# Designing a minibinder for the phosphatase SixA

The target is the phosphohistidine phosphatase SixA from a Chloroflexota bacterium: MMVSEVYLIRHATAEPTRIGQNDSDRNLTATGIAEATQVADCLQALGIVIDVIRCSPLARAQQTAQIIAHHYALPMTIDQRLAPGFDYSIVQNYAHSRLHRSIAFVAHQPDLAWIVWSATGVQHEFACAGIVRLEPATPRWRLAFALAPYTQERIVAGQNDPWTEVTRLGEPLDG

The starting minibinder is: MSFLIVFPLKDVKYFLVILLDDESLAIFMGSTKEEVMEKGRKHYGDIDLPHAVYSREELEKASEENKDDLEEFIKKFKKN

Predicted starting complex, target first:
């Protein structure tokens, strides 16, 4: 049975690189912590089930994944292949796994945009903490939706059906 | 490549770290050793893979000692 849902998540907002600091060690800001918490709240509000979260070994990606995994009571997995250089072939390998129906990857730009392009032919720019869902389609993958932090905020604060805030690929955008 | 896995979440004191067949590290977080082991077993059954339970303090020390070298951290698991 193939993976039916792939979530690509850009790590939340991190501290800027300081002179002498290793880039891999940059931590989330207070804003980044709130953003990662909102990701988890947003996914729960939509009733989305994530079977496993995989993340880049870089601190900001691990911290983003830890917050989401803790909120969901899920395992997180640190995967060296999600470090900068993460590409579509890695996503394909996991999509052919029969272990899970839904997988989330926490990683970096520009890799994530490149993966979306490779999988779907769509150009998408990720905000920090941005979420993309890919779904199987013939002959490739379809970009099902993308949720920037602003949209996530509306979903979390929403009243009735949070899916009314979600715009699916191929539908006209308001504005 | 830096290995930094410690983030101070209020309710998290213990970490179960499992080395998967693809050399990824699965992490379960919780407030007691028993809790993290239970989470691991729920997900992986009997944990035949190399694994260890760390307190927050132990994991911080291990992370600091292997700060820039995840592969060295993984080697420690393979020795067991």
């Amino acid at each position: 049975m193939m993976v039916s849902e792939v979530y690509l998540i850009r790590h939340a907002t991190a501290e800027p690189t300081r002179i002498g600091q290793n880039d891999s060690d940059r931590n989330l800001t207070a804003t980044g912590i709130a953003e990662a918490t909102q990701v988890a709240d947003c996914l729960q509000a939509l009733g989305i089930v994530i079977d496993v979260i995989r993340c880049s070994p870089l601190a900001r990606a691990q911290q983003t994944a830890q917050i989401i995994a803790h909120h969901y009571a899920l395992p997180m997995t640190i995967d060296q292949r999600l470090a900068p250089g993460f590409d579509y072939s890695i996503v394909q390998n996991y999509a052919h796994s029969r272990l899970h129906r839904s997988i989330a990857f926490v990683a970096h730009q520009p890799d994530l945009a490149w993966i979306v392009w490779s999988a779907t032919g769509v150009q998408h720019e990720f905000a920090c903490a941005g979420i993309v869902r890919l779904e199987p389609a013939t002959p490739r993958w379809r970009l099902a939706f993308a949720l920037a932090p602003y949209t996530q905020e509306r979903i979390v604060a929403g009243q009735n059906d949070p899916w009314t805030e979600v715009t699916r690929l191929g539908e006209p955008l308001d504005g | 490549m830096s290995f930094l896995i410690v983030f101070p979440l209020k309710d998290v004191k213990y970490f179960l770290v499992i080395l998967l067949d693809d050399e990824s590290l699965a992490i379960f977080m919780g407030s007691t050793k028993e809790e993290v082991m239970e989470k691991g077993r729920k997900h992986y059954g009997d944990i035949d893979l190399p694994h260890a339970v760390y307190s927050r303090e132990e994991l911080e020390k291990a992370s600091e000692e292997n700060k820039d070298d995840l592969e060295e951290f993984i080697k420690k698991f393979k020795k067991n």

All structures and outcomes here are computer predictions of binding, not measurements.

## The binder's second strand and its neighbors

What happens with histidine in place of Leu4, isoleucine in place of Ser24 and threonine in place of Leu25? Leu4 grazes the target's Gln62, Ser24 hydrogen-bonds to its Arg54 and rests on its Asp79, and Leu25 pairs backbones with its Ile78. This candidate underperforms the starting design in silico. The binder shifts and gains backbone hydrogen bonds to the target's Gln62 and Thr77, but these apparently fail to replace the lost bonds, including those to Arg54 and Ile78.

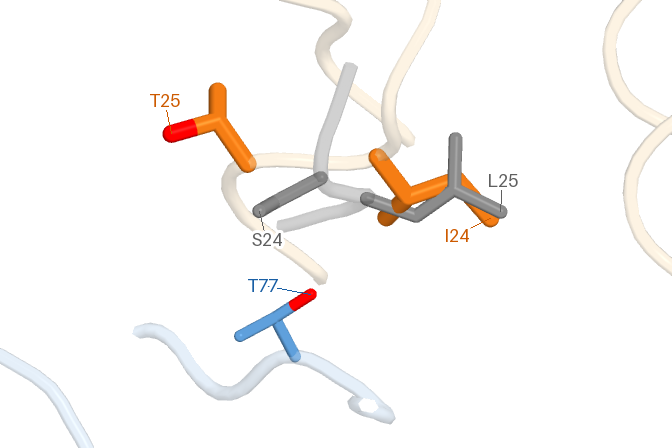
Positions 24 and 25 near the target's Thr77, with the old binder laid onto the new pose, old side chains gray, new ones orange and target residues blue. The close-ups each come from a single predicted structure, whose polar contacts are dashed; a bond that most other predictions lack is treated as absent in the text.

How about alanine in place of Val12, valine in place of Ser24 and phenylalanine in place of Leu25? Besides the same two strand positions, this alters a residue resting on the target's His70. The candidate underperforms by far in silico, and no reliable pose emerges. Losing serine's hydroxyl again may contribute, though the substitutions cannot be separated.

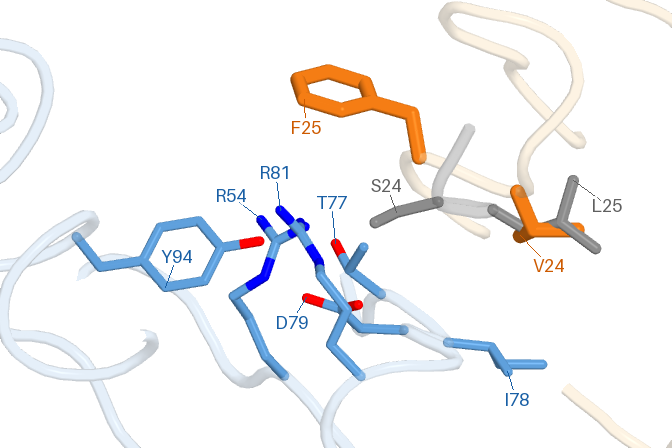
Val24 and Phe25, laid onto the earlier pose, near the target's Arg54, Ile78 and Asp79.

Does isoleucine in place of Leu70, a helix residue lying against the target's Gln80, make a difference? The two designs perform about equally in silico, so the starting design stays. Isoleucine keeps the contact, suggesting that either hydrophobic shape fits.

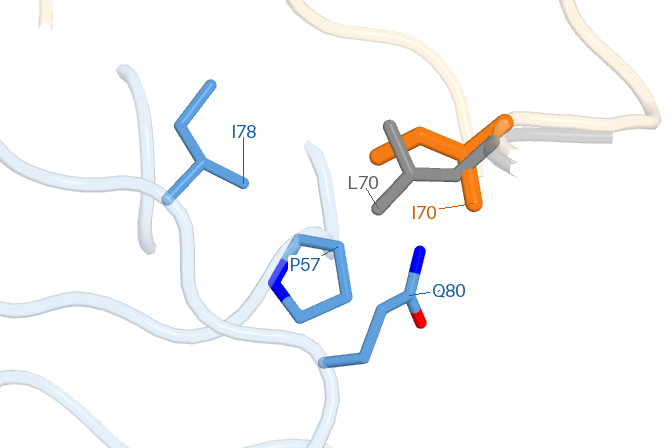
Isoleucine in place of Leu70, beside the target's Pro57, Ile78 and Gln80.

What if that substitution joins proline in place of Ile27 and glutamine in place of His43? Ile27 pairs backbones with the target's Met76 and packs against Met76 and Ile78, while His43 touches the target's Pro75. In silico this candidate underperforms badly, without a credible pose. Proline is the natural suspect because it lacks the backbone NH used in strand pairing, but Gln43 may share the blame.

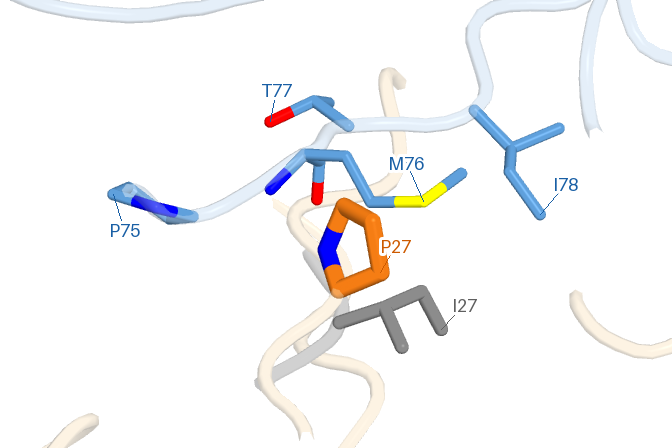
Proline in place of Ile27, laid onto the earlier pose, by the target's Pro75 to Ile78.

What does aspartate in place of Ile27 do at that same position? It roughly matches the starting design in silico and is not kept. The pose shifts and the side-chain packing disappears, yet the backbone bond to the target's Met76 survives. The backbone probably matters more here than the side chain, although new contacts elsewhere may compensate.

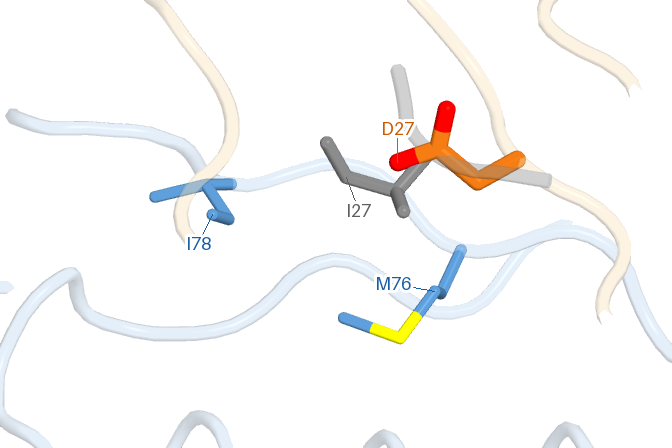
Aspartate in place of Ile27, near the target's Met76 and Ile78.

What comes of histidine in place of Ser24, arginine in place of Lys67 and leucine in place of Glu71? Ser24 bonds to the target's Arg54, Lys67 has no lasting contact, and Glu71 only brushes the target's Gln80. The candidate underperforms heavily in silico and finds no dependable pose. Histidine may be too large for serine's spot, though it is not tested alone.

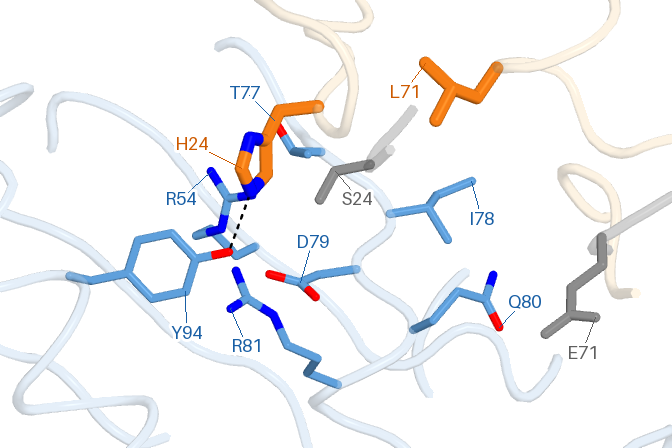
His24 and Leu71, with the target's Arg54, Asp79 and Gln80 among the surrounding residues.

How does the binder fare with tryptophan in place of Ala26, which scarcely reaches the target's Met76 and Thr77? It underperforms in silico. Tryptophan does pack against Thr77, but the pose moves and the binder's Ile5 loses its backbone bonds to the target's Gln62 and Gln66. Making room for the large ring seems to cost more than the new contact returns.

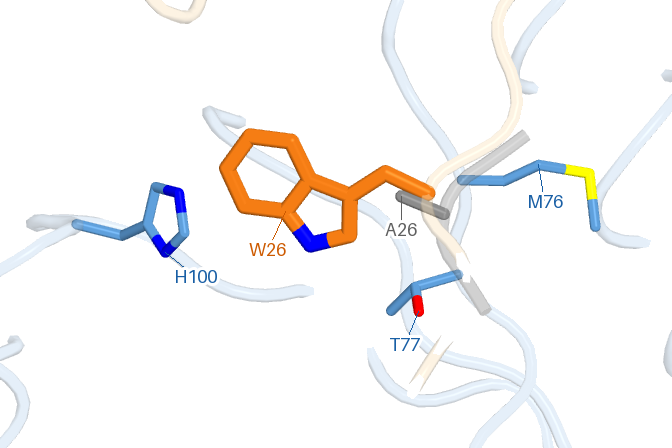
Tryptophan in place of Ala26, near the target's Met76, Thr77 and His100.

And methionine in place of Phe3, lysine in place of Leu25 and phenylalanine in place of Ala26? Phe3 grazes the target's Gln62 and Ile78, and the other two lie along its strand, where Leu25 pairs with Ile78. This candidate underperforms by a wide margin in silico, with no trustworthy pose. Bulk at position 26 may again interfere, as may the new charge beside it.

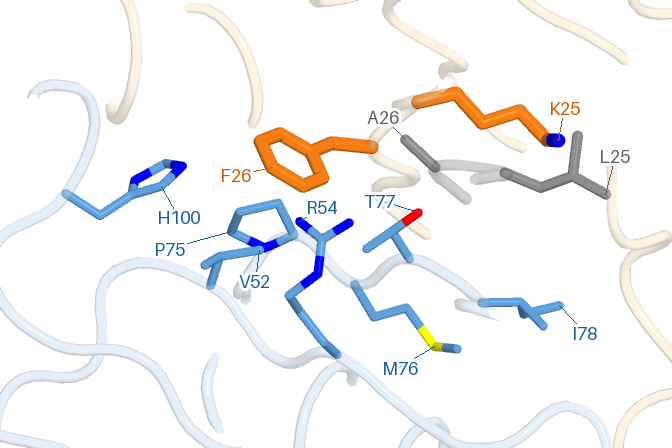
Phe26 and Lys25, near the target's Pro75 to Ile78.

## The binder's N-terminal loop and the target's helix

What follows from isoleucine in place of Pro8, a loop residue with no steady hold on the target? This candidate outperforms the starting design in silico and becomes the best design so far. Ile8 packs against the target's Ile33, Gln63 and Ile67 and makes a backbone hydrogen bond to its Gln66, the contacts that the binder's Phe7 made at the start. The binder's Val6 also bonds to Gln66, while Ile5 lets go of it.

The loop thus appears to slide by one residue. Removing proline probably frees the backbone, and isoleucine supplies a hydrophobic side chain suited to the target's two isoleucines.

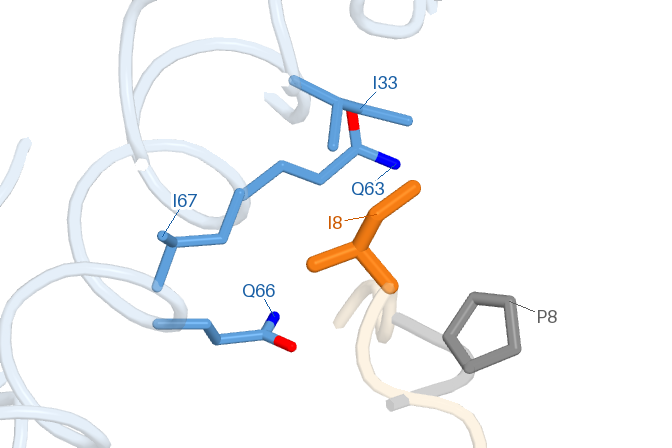
Isoleucine in place of Pro8, with the target's Ile33, Gln63, Gln66 and Ile67.

With Ile8 retained, what about glycine in place of Ile5, alanine in place of Val6 and methionine in place of His43? On the target, Ile5 now touches Ile78, Val6 packs against Ala59 and Gln63 and bonds through its backbone to Gln62 and Gln66, and His43 touches Pro75. The candidate outperforms the best design so far in silico, and all three substitutions carry forward.

Gly5 has no lasting contact, Ala6 makes backbone bonds to the target's Gln63 and Gln66, and Met43 keeps the Pro75 contact. Smaller side chains may let the loop settle against the glutamines, or methionine may suit the nonpolar proline ring better. No single substitution can be credited.

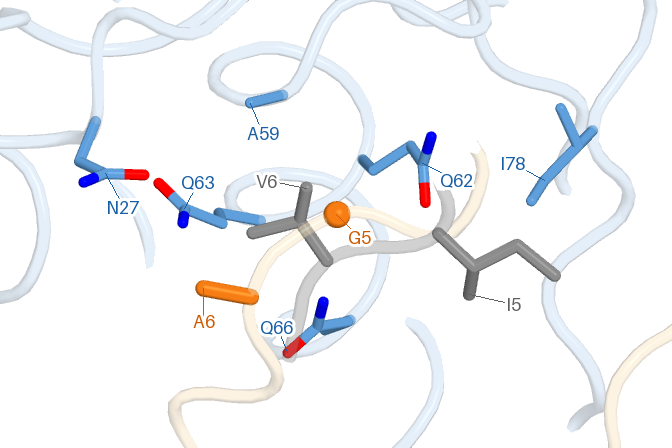
Ala6 and Gly5, near the target's Ala59, Gln62, Gln63 and Gln66.

## Where loop and strand meet the target

What is the effect of leucine in place of Ile8, valine in place of Ile27 and lysine in place of Phe28? Ile8 holds the target's Gln63, Gln66 and Ile67, Ile27 lies along its Met76 and Ile78, and Phe28 rests on its Pro75. In silico the candidate falls far short of the best design so far. Leu8 touches the target's Ile33 and Gln63 but loses Ile67 and the bond to Gln66. Val27 stops packing on Met76, and Lys28 hardly reaches Pro75. Weakening several contacts at once likely explains the drop.

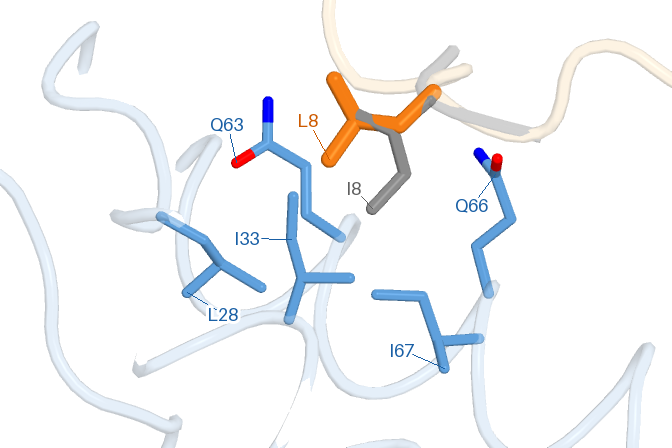
Leucine in place of Ile8, near the target's Ile33, Gln63, Gln66 and Ile67.

How do asparagine in place of Gly5, asparagine in place of Leu20 and isoleucine in place of Phe28 fare together? Gly5 has no steady partner, Leu20 skims the target's Arg54 and Thr77, and Phe28 rests on its Pro75. They underperform in silico. Asn5 adds a backbone bond to the target's Gln63 and Ile28 still touches Pro75, while the binder's Ile27 stops packing on Met76. These small changes do not clearly explain the result.

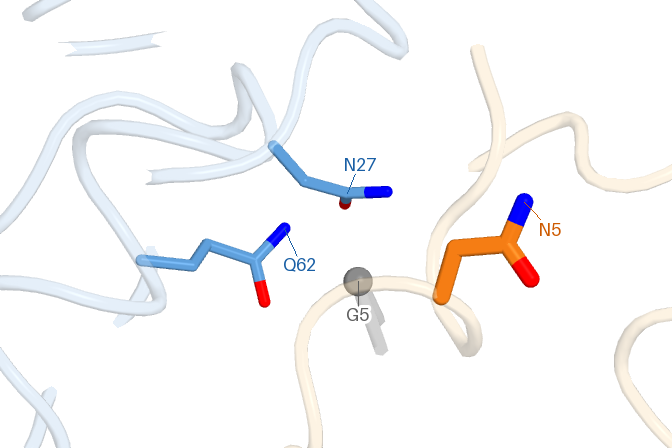
Asparagine in place of Gly5, near the target's Asn27 and Gln62.

What about tryptophan in place of Asp22, lysine in place of Ala26 and histidine in place of Leu70? Asp22 forms salt bridges with the target's Arg54 and Arg81 and a hydrogen bond with its Tyr94, despite the like charge of its Asp79 nearby. Ala26 skims the target's strand, and Leu70 touches its Gln80. This candidate underperforms severely in silico, yielding no convincing pose. Removing the negative charge that meets two arginines is a plausible cause, though not an isolated one.

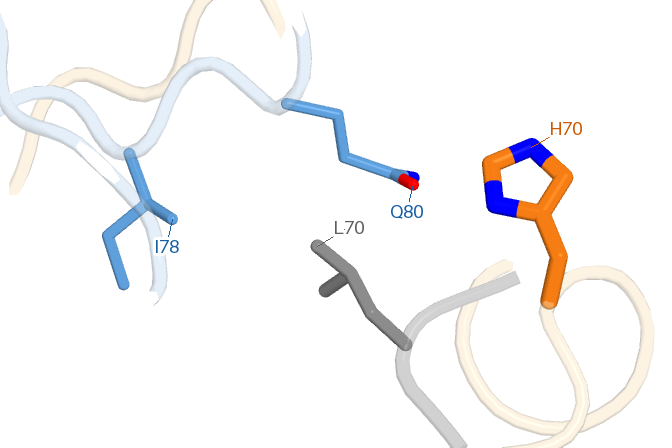
Histidine in place of Leu70, laid onto the earlier pose, by the target's Ile78 and Gln80.

## The binder's strands and outlying positions

Does lysine in place of Ala52, which has no regular contact with the target, change anything? Performance in silico is about level, and the substitution is not kept. The binder's Glu71 now touches the target's Gln80, but lysine finds no partner, presumably because it lies outside the interface.

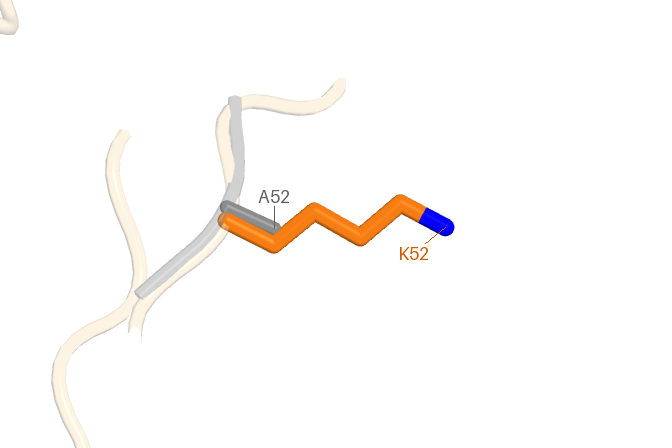
Lysine in place of Ala52, with no target residue close enough to draw.

What results from phenylalanine in place of Leu25, methionine in place of Ile27 and glutamate in place of Phe28? These residues meet the target's Ile78, Met76 and Pro75, respectively. The candidate greatly underperforms in silico. Both backbone pairings persist and Phe25 packs against Ile78, but Met27 loses its packing, Glu28 leaves Pro75, and the binder's Asp22 loses both salt bridges. A new bridge from the binder's Asp21 to the target's Arg81 apparently cannot compensate, and strand pairing alone seems insufficient.

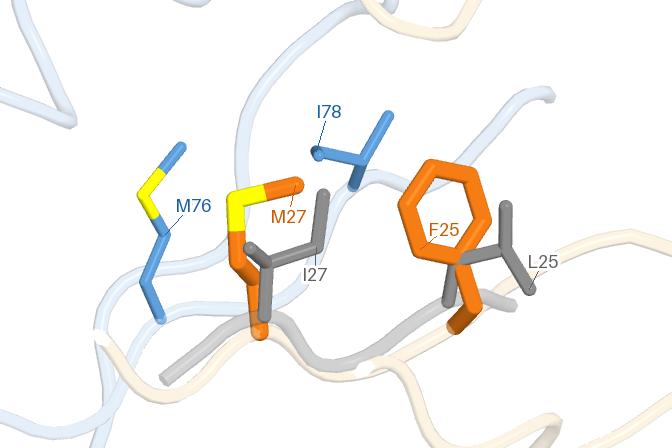
Met27 and Phe25, beside the target's Met76 and Ile78.

How about glutamate in place of Val12, isoleucine in place of Phe28 and isoleucine in place of Leu70? Val12 now just grazes the target's His70, while the others touch its Pro75 and Gln80. Here the design underperforms in silico. Glu12 hydrogen-bonds to His70, Ile28 keeps Pro75 and Ile70 also reaches the target's Ile78, but the binder's Ala6 loses its bond to Gln66. Since Ile70 was neutral alone earlier, suspicion falls on the other two substitutions.

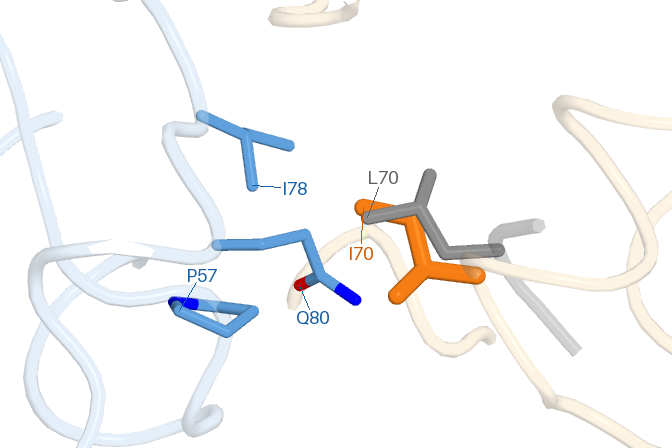
Isoleucine in place of Leu70 in this candidate, near the target's Pro57, Ile78 and Gln80.

What does methionine in place of Phe3 do, where the backbone now hydrogen-bonds to the target's Gln62? It ties, more or less, with the best design so far in silico and is not adopted. The bond remains, suggesting that it does not depend on the aromatic ring.

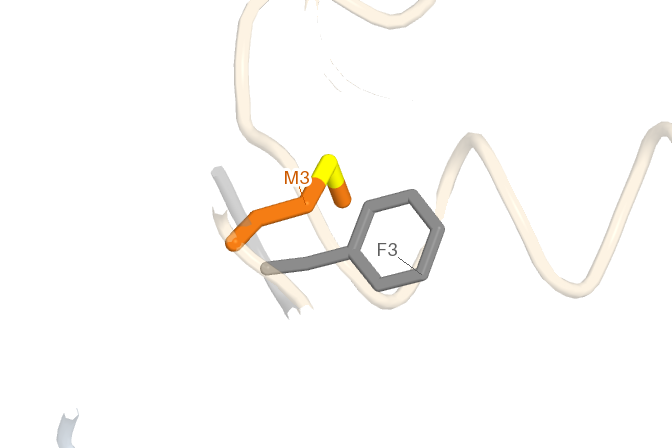
Methionine in place of Phe3, with no target residue near enough to show.

## What the target asks of a binder

The best design overall carries Gly5, Ala6, Ile8 and Met43, and far outperforms the starting design in silico: MSFLGAFILKDVKYFLVILLDDESLAIFMGSTKEEVMEKGRKMYGDIDLPHAVYSREELEKASEENKDDLEEFIKKFKKN

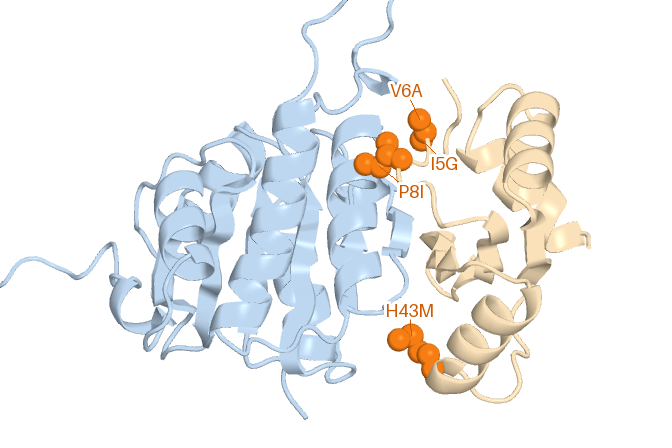
The final complex, with the target pale blue, the binder pale orange and the changed side chains as orange spheres.

Along the target's helix, the predictions favor a binder loop making backbone hydrogen bonds to Gln62, Gln63 and Gln66. Isoleucine at binder position 8, packed against the target's Gln63 and Ile67, is the only gain traced to a single substitution. Small residues at binder positions 5 and 6 are favored together with Met43.

Along the target's strand, they favor backbone pairing from binder positions 25 and 27 to Ile78 and Met76. The binder's Asp22 supplies a negative charge for the target's Arg54 and Arg81, its Ser24 offers Arg54 a small polar partner, and its Phe28 and Met43 cover the target's Pro75. Binder position 70 accepts leucine or isoleucine against the target's Gln80.

The predictions argue against bulk at binder position 26 and proline at 8. From combined substitutions only, they also discourage proline at 27, charge at 28, and replacing Asp22, Ser24 or Phe28.